Editing a minibinder against FabZ

The target is the 3-hydroxyacyl-[acyl-carrier-protein] dehydratase FabZ from Planctomycetaceae.

Target sequence: MDQEQIKECIPHRDPFLWIDEVLELSENNIHATTYINPDLPVFQGHYPDFPIMPGVLQIEMALQAGAILISRKHALEADKVPVATRINNVKFKHMVRPGDTANVYVEVTERLKDTFYMTGKIVVDGQTCTRLDFAATATDSPG

Starting minibinder: GDDDDDDEEEVEVDITFPPEAGITPEEALALFEEDYREAMAEAEKIEDPERRAFVIFELKSLRALANALREAGMLGSINLRVKKR

Computed backbone of the complex, before any changes:
Amino acid sequence: MDQEQIKECIPHRDPFLWIDEVLELSENNIHATTYINPDLPVFQGHYPDFPIMPGVLQIEMALQAGAILISRKHALEADKVPVATRINNVKFKHMVRPGDTANVYVEVTERLKDTFYMTGKIVVDGQTCTRLDFAATATDSPG
Amino acid sequence: GDDDDDDEEEVEVDITFPPEAGITPEEALALFEEDYREAMAEAEKIEDPERRAFVIFELKSLRALANALREAGMLGSINLRVKKR
């Protein structure tokens, strides 16, 4: 799944679209990737000699991957989108650096009506850098 | 290291987005600022310079997020701590 197909699943657009490619997609699991471009403005922050990808943006990568999975495999009503309502047990374990390719894994662990419970992790070179649990609820599109 | 790395200092966070009954976004921010102050004090004690810088960076990023969510009227809560095993 390339970026044009990803844009059919979620409303996010550049510069806010973080997912570059979906490599695997099943009923309850997604494996997506994003390249951590050294030229991103975020690397002009507090540590210019020590640039890292903020964990809060890694959370957003997981949320977007989860939204793609729900949109493609869990069939929402036409005017509903998944909106995160709770994020738990986030752990920022290791740095993600400019030039890395982040592997974003999200699994739907349970669905109760319009609420999806998921786990996510961001992996670089086989090392889990960030992990989280989160819940998203299908709600009416803003607009 | 191994995949879990449970012995390293790390930031742990729980976030909710819509305000819940009983706590306004402003009250939620005030509670966050208490957690943030305590977490920063623990982060400054981390011996390894690279780990210390990483933890402080993530705490500062979470503070920026908390302020943005409060301004948008979306801050439910952000609870954080620096964990050492």

Every structure and outcome here is a computer prediction, and none has been measured.

What does Glu12Asp + Arg51Leu do to the starting design? Glu12, on the binder's first strand, lies against FabZ's Lys91, while Arg51, on its second helix, hydrogen bonds to the backbone of FabZ's Lys93. The pair is predicted to be strongly deleterious. The model cannot place this mutant reliably, so its contacts are unknown. Leucine has no side-chain hydrogen bond to offer and aspartate has less reach than glutamate, so either edit could be responsible.

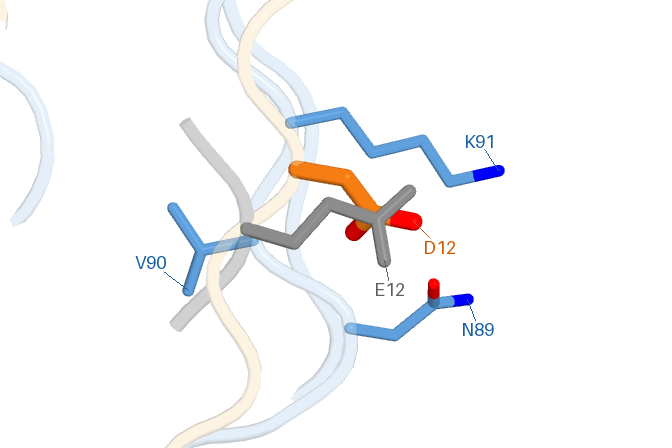
Glu12Asp beside FabZ's Asn89, Val90 and Lys91, with the old side chain in gray, the new one in orange and target residues in blue. Throughout, dashed lines are the polar contacts of just the one model drawn; the discussion ignores those that don't recur across predictions.

How about Val11Met + Phe54Asp? Val11, in the strand, touches FabZ's Phe92 and pairs with its backbone. Phe54, in the helix, nestles among the target's Ile52, Phe92, Lys93, His94 and Met95. This is a far poorer predicted binder, again without a trustworthy placement. Putting a charge into a largely greasy site is probably costly, though the methionine may contribute too.

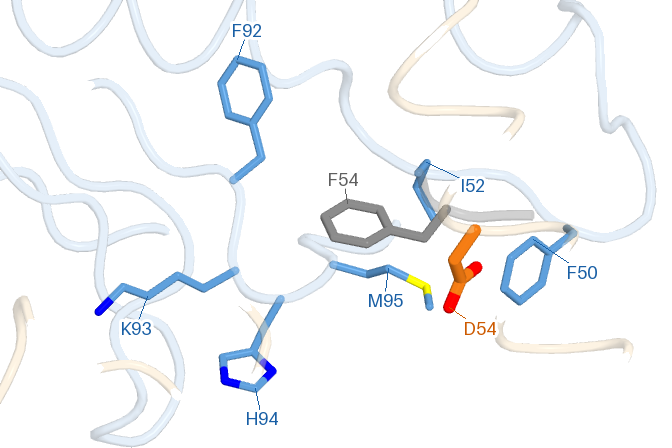
Phe54Asp, with the mutant laid onto the earlier pose, near FabZ's Phe50, Ile52 and Phe92 to Met95.

Does Ile56Gln matter? Ile56 is also on the second helix, but has no consistent contact with FabZ. The edit is predicted to be neutral. Glutamine only grazes the target's Tyr47, likely too lightly to count, and the starting sequence remains the working design.

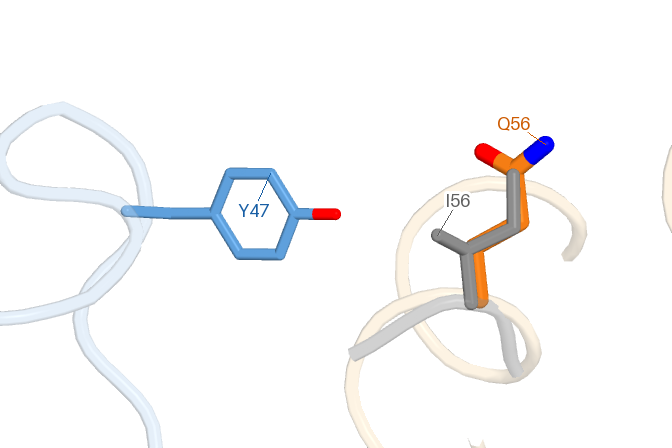
Ile56Gln next to FabZ's Tyr47.

What if the same isoleucine shrinks, as in Ile56Val? Predicted binding is about the same. Valine makes no lasting contact either, and although the binder's Glu10 now reaches FabZ's Lys93, that brings no evident gain.

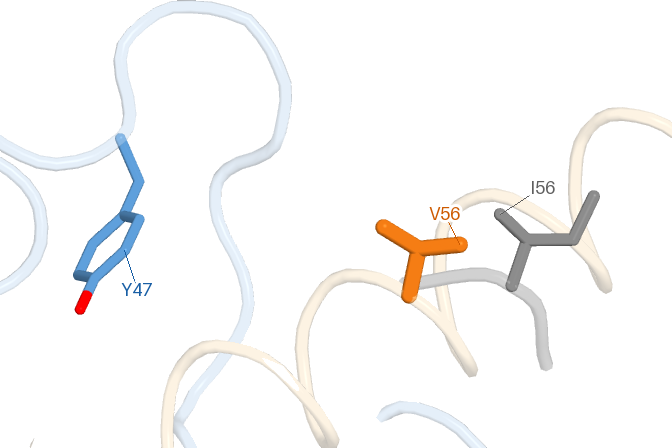
Ile56Val alongside FabZ's Tyr47.

What comes of Phe17Trp + Phe54Met? Phe17, in the strand, pairs with the backbone of FabZ's Thr85 and rests against Thr85 and Ile87, while Phe54 fills the site between the target's Ile52 and Met95. The mutant is a much poorer predicted binder. Tryptophan keeps the backbone bond and the Ile87 contact, but methionine touches only Phe92 and Met95. The binder's Val11 and Val13 lose backbone bonds to FabZ's Phe92 and Val90, and its Leu62 leaves Phe92. A flexible chain may be an inadequate substitute for the ring at 54, but the bulky tryptophan could also be unsettling the strand.

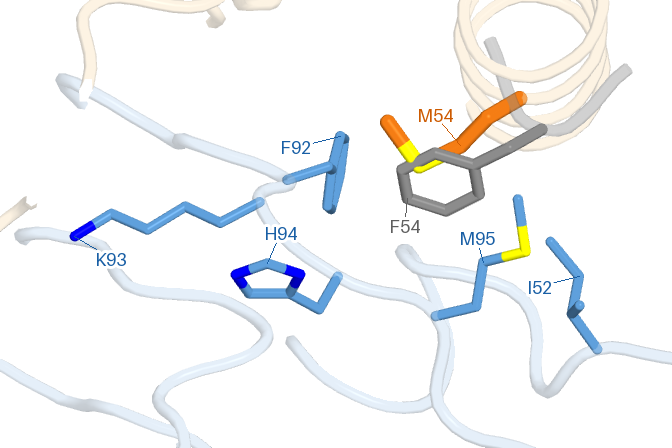
Phe54Met among FabZ's Ile52, Phe92, Lys93, His94 and Met95.

Does Asp4Thr make a difference? Asp4 sits in the binder's acidic N-terminal tail and just brushes FabZ's Lys93. The prediction is neutral. Threonine finds no regular partner. Elsewhere, the binder's Glu10 forms a salt bridge with the target's Lys91 and its Ile15 meets Ile87, with no net benefit.

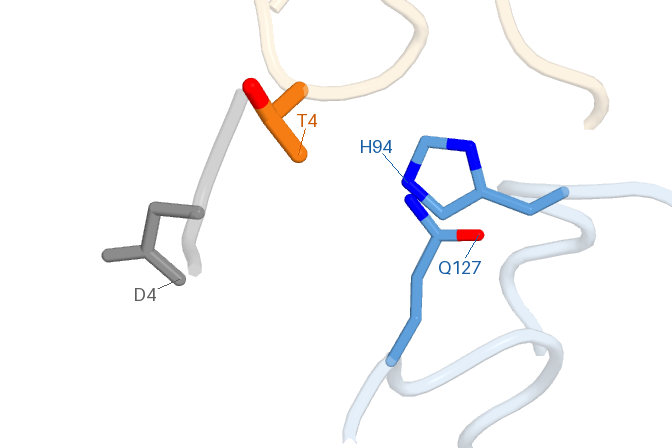
Asp4Thr, with the old binder laid onto the new pose, near FabZ's His94 and Gln127.

And Asp5Ser, one residue along? Asp5 has no stable hold on the target. This edit is also predicted to be neutral. Serine is just as unengaged, so this charge appears dispensable.

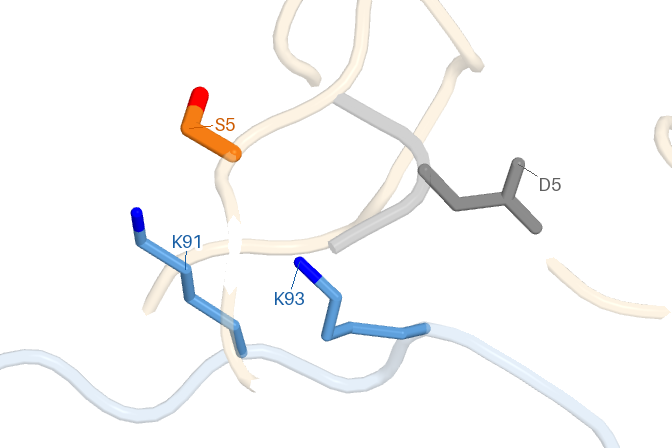
Asp5Ser, with the old binder laid onto the new pose, near FabZ's Lys91 and Lys93.

What happens with Phe17Leu + Ala53Arg? Phe17 lies over FabZ's Thr85 and Ile87, and Ala53, in the second helix, touches FabZ's Phe50. The combination is predicted to be beneficial and becomes the working design. Arginine keeps the Phe50 contact and adds a salt bridge to the target's Asp49. Leucine retains the backbone bond to Thr85 but gives up the ring's side-chain contacts, and the binder's Thr16 no longer leans on FabZ's Arg86. The salt bridge is the tempting explanation, since arginine can lay its stem along an aromatic ring while its tip reaches an acid, but neither edit is tested alone.

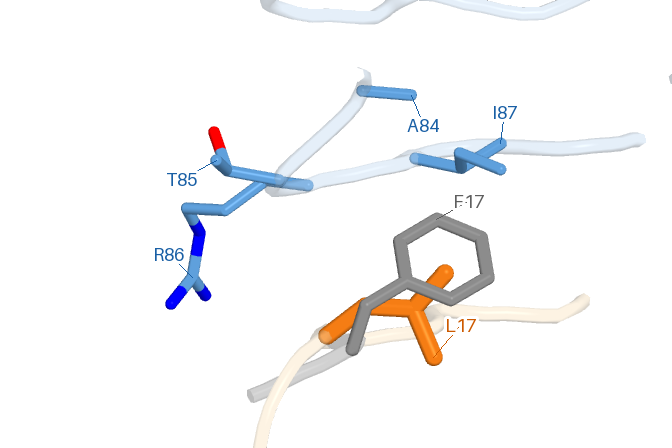
Phe17Leu beside FabZ's Ala84, Thr85, Arg86 and Ile87.

What does reversing a charge with Arg51Glu do? In the working design, Arg51 still hydrogen bonds to the backbone of FabZ's Lys93. The reversal is predicted to be highly deleterious. Glutamate makes no sustained contact, and the neighboring binder residue Glu50 loses its salt bridge to the target's Arg97. A new bridge from the binder's Asp6 to Lys91 does not compensate. Position 51 probably needs to donate a hydrogen bond to a backbone carbonyl, which neither glutamate nor the earlier leucine can do.

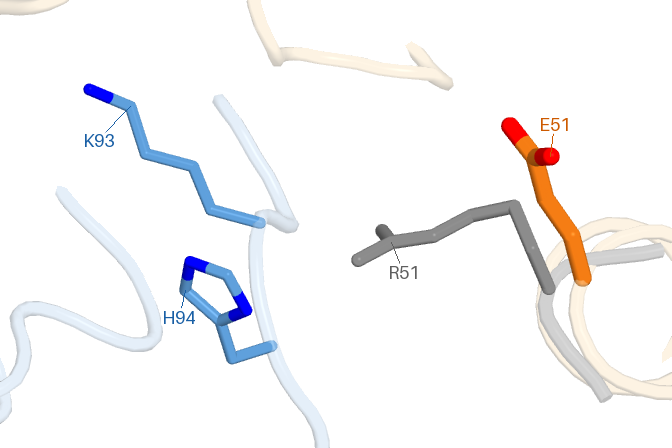
Arg51Glu near FabZ's Lys93 and His94.

How does Glu50Tyr + Leu62Met fare? Both sit on the second helix, where Glu50 rests on FabZ's Met95 and pairs with Arg97, and Leu62 contacts FabZ's Val56 and Phe92. The result is a far poorer predicted binder. Methionine keeps both of leucine's partners, whereas tyrosine only skims the target's Phe50 and Met95 and cannot form the salt bridge. That points toward position 50, without ruling out a subtler misfit at 62.

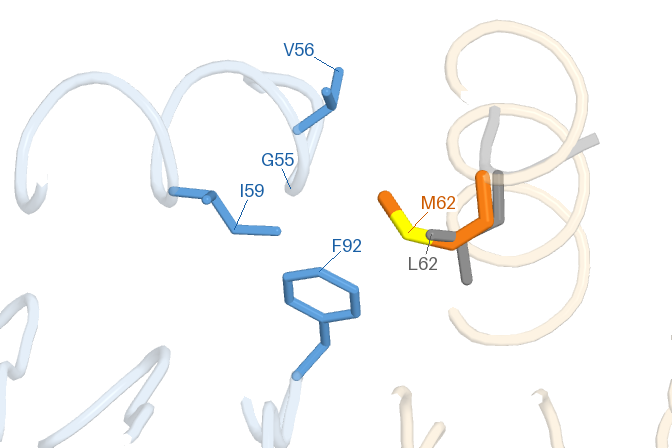
Leu62Met with FabZ's Gly55, Val56, Ile59 and Phe92.

What about Glu10Tyr? Glu10, early in the binder's strand, lies against FabZ's Lys91. This mutant is a better predicted binder and takes over as the working design. Tyrosine contacts both Lys91 and Lys93, and the binder's Val13 gains a contact with the target's Phe92. Lysines have long hydrocarbon stems, and a broad ring may cover these two better than glutamate does, even though it lacks the complementary charge.

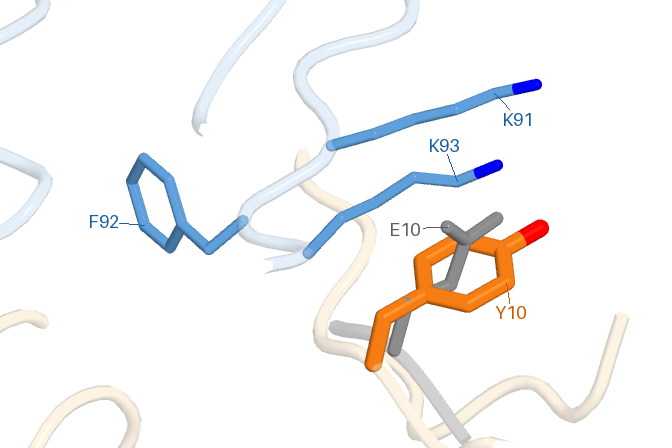
Glu10Tyr beside FabZ's Lys91, Phe92 and Lys93.

Does stiffening the tail with Asp6Pro have an effect? Asp6 has no persistent target contact in the working design. The edit is predicted to be neutral and is not kept. Proline stays clear of FabZ too. The binder's Arg51 picks up a hydrogen bond to the target's His94 and its Phe57 meets Phe50, but these shifts bring no apparent advantage.

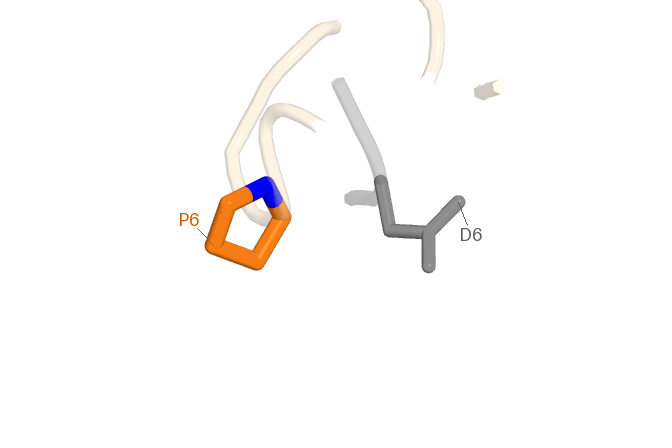
Asp6Pro, with no target residue close enough to be drawn.

What follows from Pro18Ser + Ser61Asn? Pro18, in the loop after the strand, does not engage FabZ, and Ser61, in the helix, lightly touches the target's Pro54 and Val56. Predicted binding is essentially unchanged. The new residues behave much like the old ones, suggesting that both positions are peripheral, although the binder's Phe54 slips away from FabZ's Ile52.

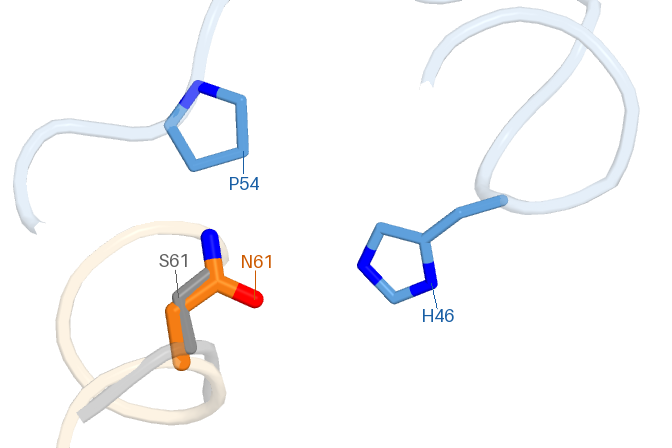
Ser61Asn near FabZ's His46 and Pro54.

What does Phe54Gln do on its own? The binder's ring sits against FabZ's Ile52 and the stretch from Phe92 to Met95. Replacing it is predicted to be severely deleterious. Glutamine reaches only the target's Phe50 and Met95, while the binder's Tyr10 loses Lys93 and its Val13 loses Phe92. Fresh contacts from the binder's Val13, Ile15 and Ser61 do not make up for it. This single edit shows that position 54 matters in the predictions, and together with the aspartate and methionine mutants it suggests that the site wants a large, flat, nonpolar group.

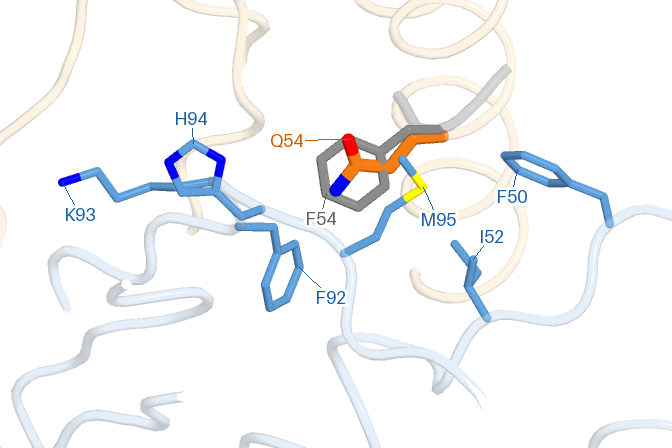
Phe54Gln among FabZ's Phe50, Ile52 and Phe92 to Met95.

How does the strand respond to Ile15Phe? Ile15 pairs backbone to backbone with FabZ's Ile87. The mutant is a poorer predicted binder. Phenylalanine preserves the pairing and adds contacts with the target's Ile59 and Ile87, but the binder's Asp14 loses its hydrogen bond to Asn88. The ring may crowd the junction between the strands, so that extra contact does not mean a better fit.

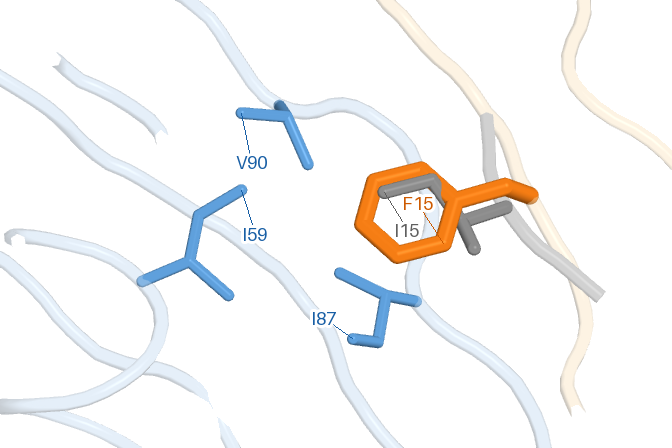
Ile15Phe with FabZ's Ile59, Ile87 and Val90.

Does Asp3Glu change anything? Asp3, in the tail, uses its backbone to hydrogen bond to FabZ's Lys93. The swap comes out neutral in the prediction. Glutamate holds no regular contact, which implies that the original bond is worth little.

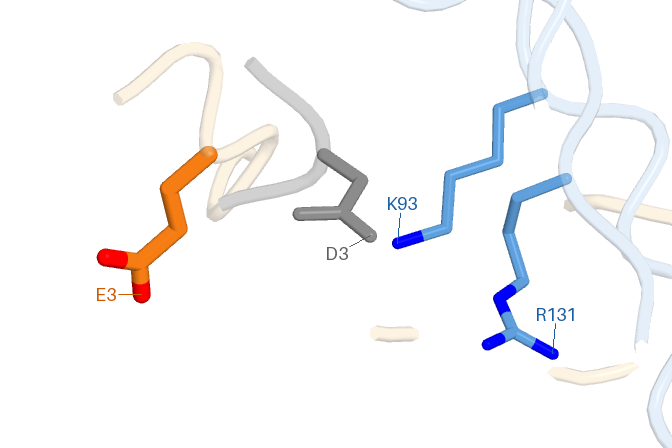
Asp3Glu near FabZ's Lys93 and Arg131.

What about Ile56Asn? In the working design, Ile56 makes glancing contact with FabZ's Tyr47. Predicted binding stays level. Asparagine drops even that contact, and like glutamine and valine it is probably tolerated because this position sits at the rim of the interface.

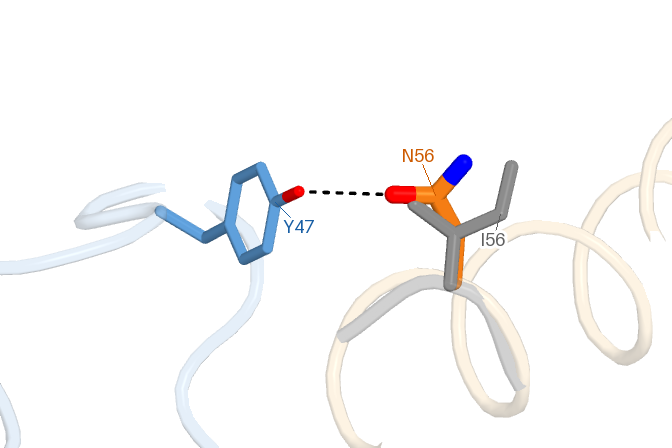
Ile56Asn next to FabZ's Tyr47.

Does removing a side chain with Asp5Gly register? Asp5 still has no settled partner on FabZ. The edit is predicted to be neutral. Glycine has no partner either, matching the serine result and fitting the picture of a loose tail.

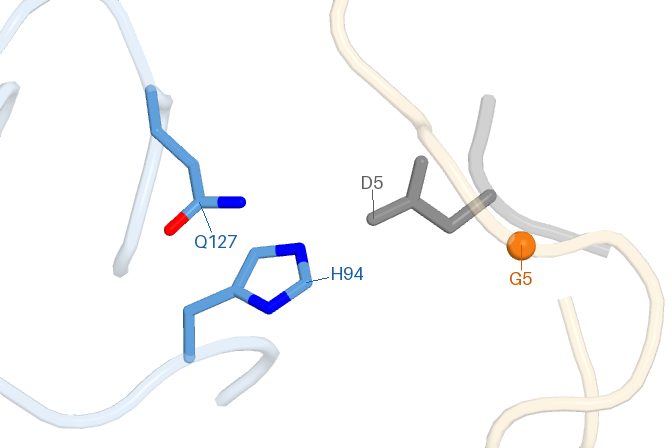
Asp5Gly near FabZ's His94 and Gln127.

What does one more carbon do in Val13Leu? Val13, midway along the strand, pairs with the backbone of FabZ's Val90 and touches Val90 and Phe92. The edit is predicted to be deleterious. Leucine keeps all of this and adds a backbone bond to the target's Asn89, so the contacts do not explain the loss. Valine's branching close to the backbone may simply suit a strand better.

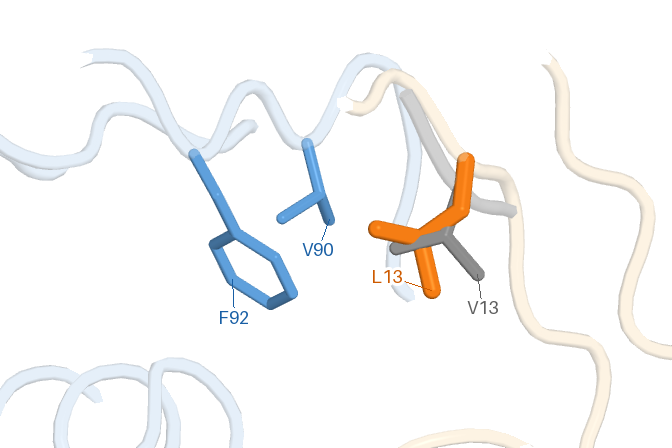
Val13Leu beside FabZ's Val90 and Phe92.

The best design overall carries Glu10Tyr + Phe17Leu + Ala53Arg. It is a far better predicted binder than the starting design, and its interface is modelled with confidence.

Final sequence: GDDDDDDEEYVEVDITLPPEAGITPEEALALFEEDYREAMAEAEKIEDPERRRFVIFELKSLRALANALREAGMLGSINLRVKKR

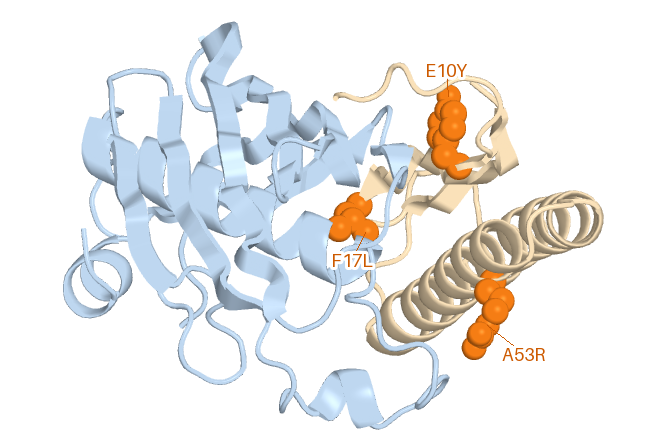
The final complex, with FabZ in pale blue, the binder in pale orange and the side chains that differ from the start as orange spheres.

For this target, the predictions favor a strand and a helix working together. Binder residues 11, 13, 15 and 17 pair their backbones with FabZ's strand between Thr85 and Phe92. Compact, branched side chains are preferred at Val13 and Ile15, where larger ones weaken predicted binding despite adding contacts. At position 10, tyrosine lying across the target's Lys91 and Lys93 is favored over glutamate.

On the helix, the predictions favor Phe54 in the site lined by FabZ's Ile52, Phe92 and Met95, and Arg51 as a donor to the backbone of FabZ's Lys93. Polar replacements at 54 and an acid at 51 are the clearest things to avoid. Glu50 facing the target's Arg97 and Arg53 facing its Asp49 also look worth keeping, though that evidence comes from paired edits. The binder's Phe57, Glu58 and Leu62 add further contacts but are never varied alone. The tail and position 56 accept every substitution tried, with little predicted gain or loss.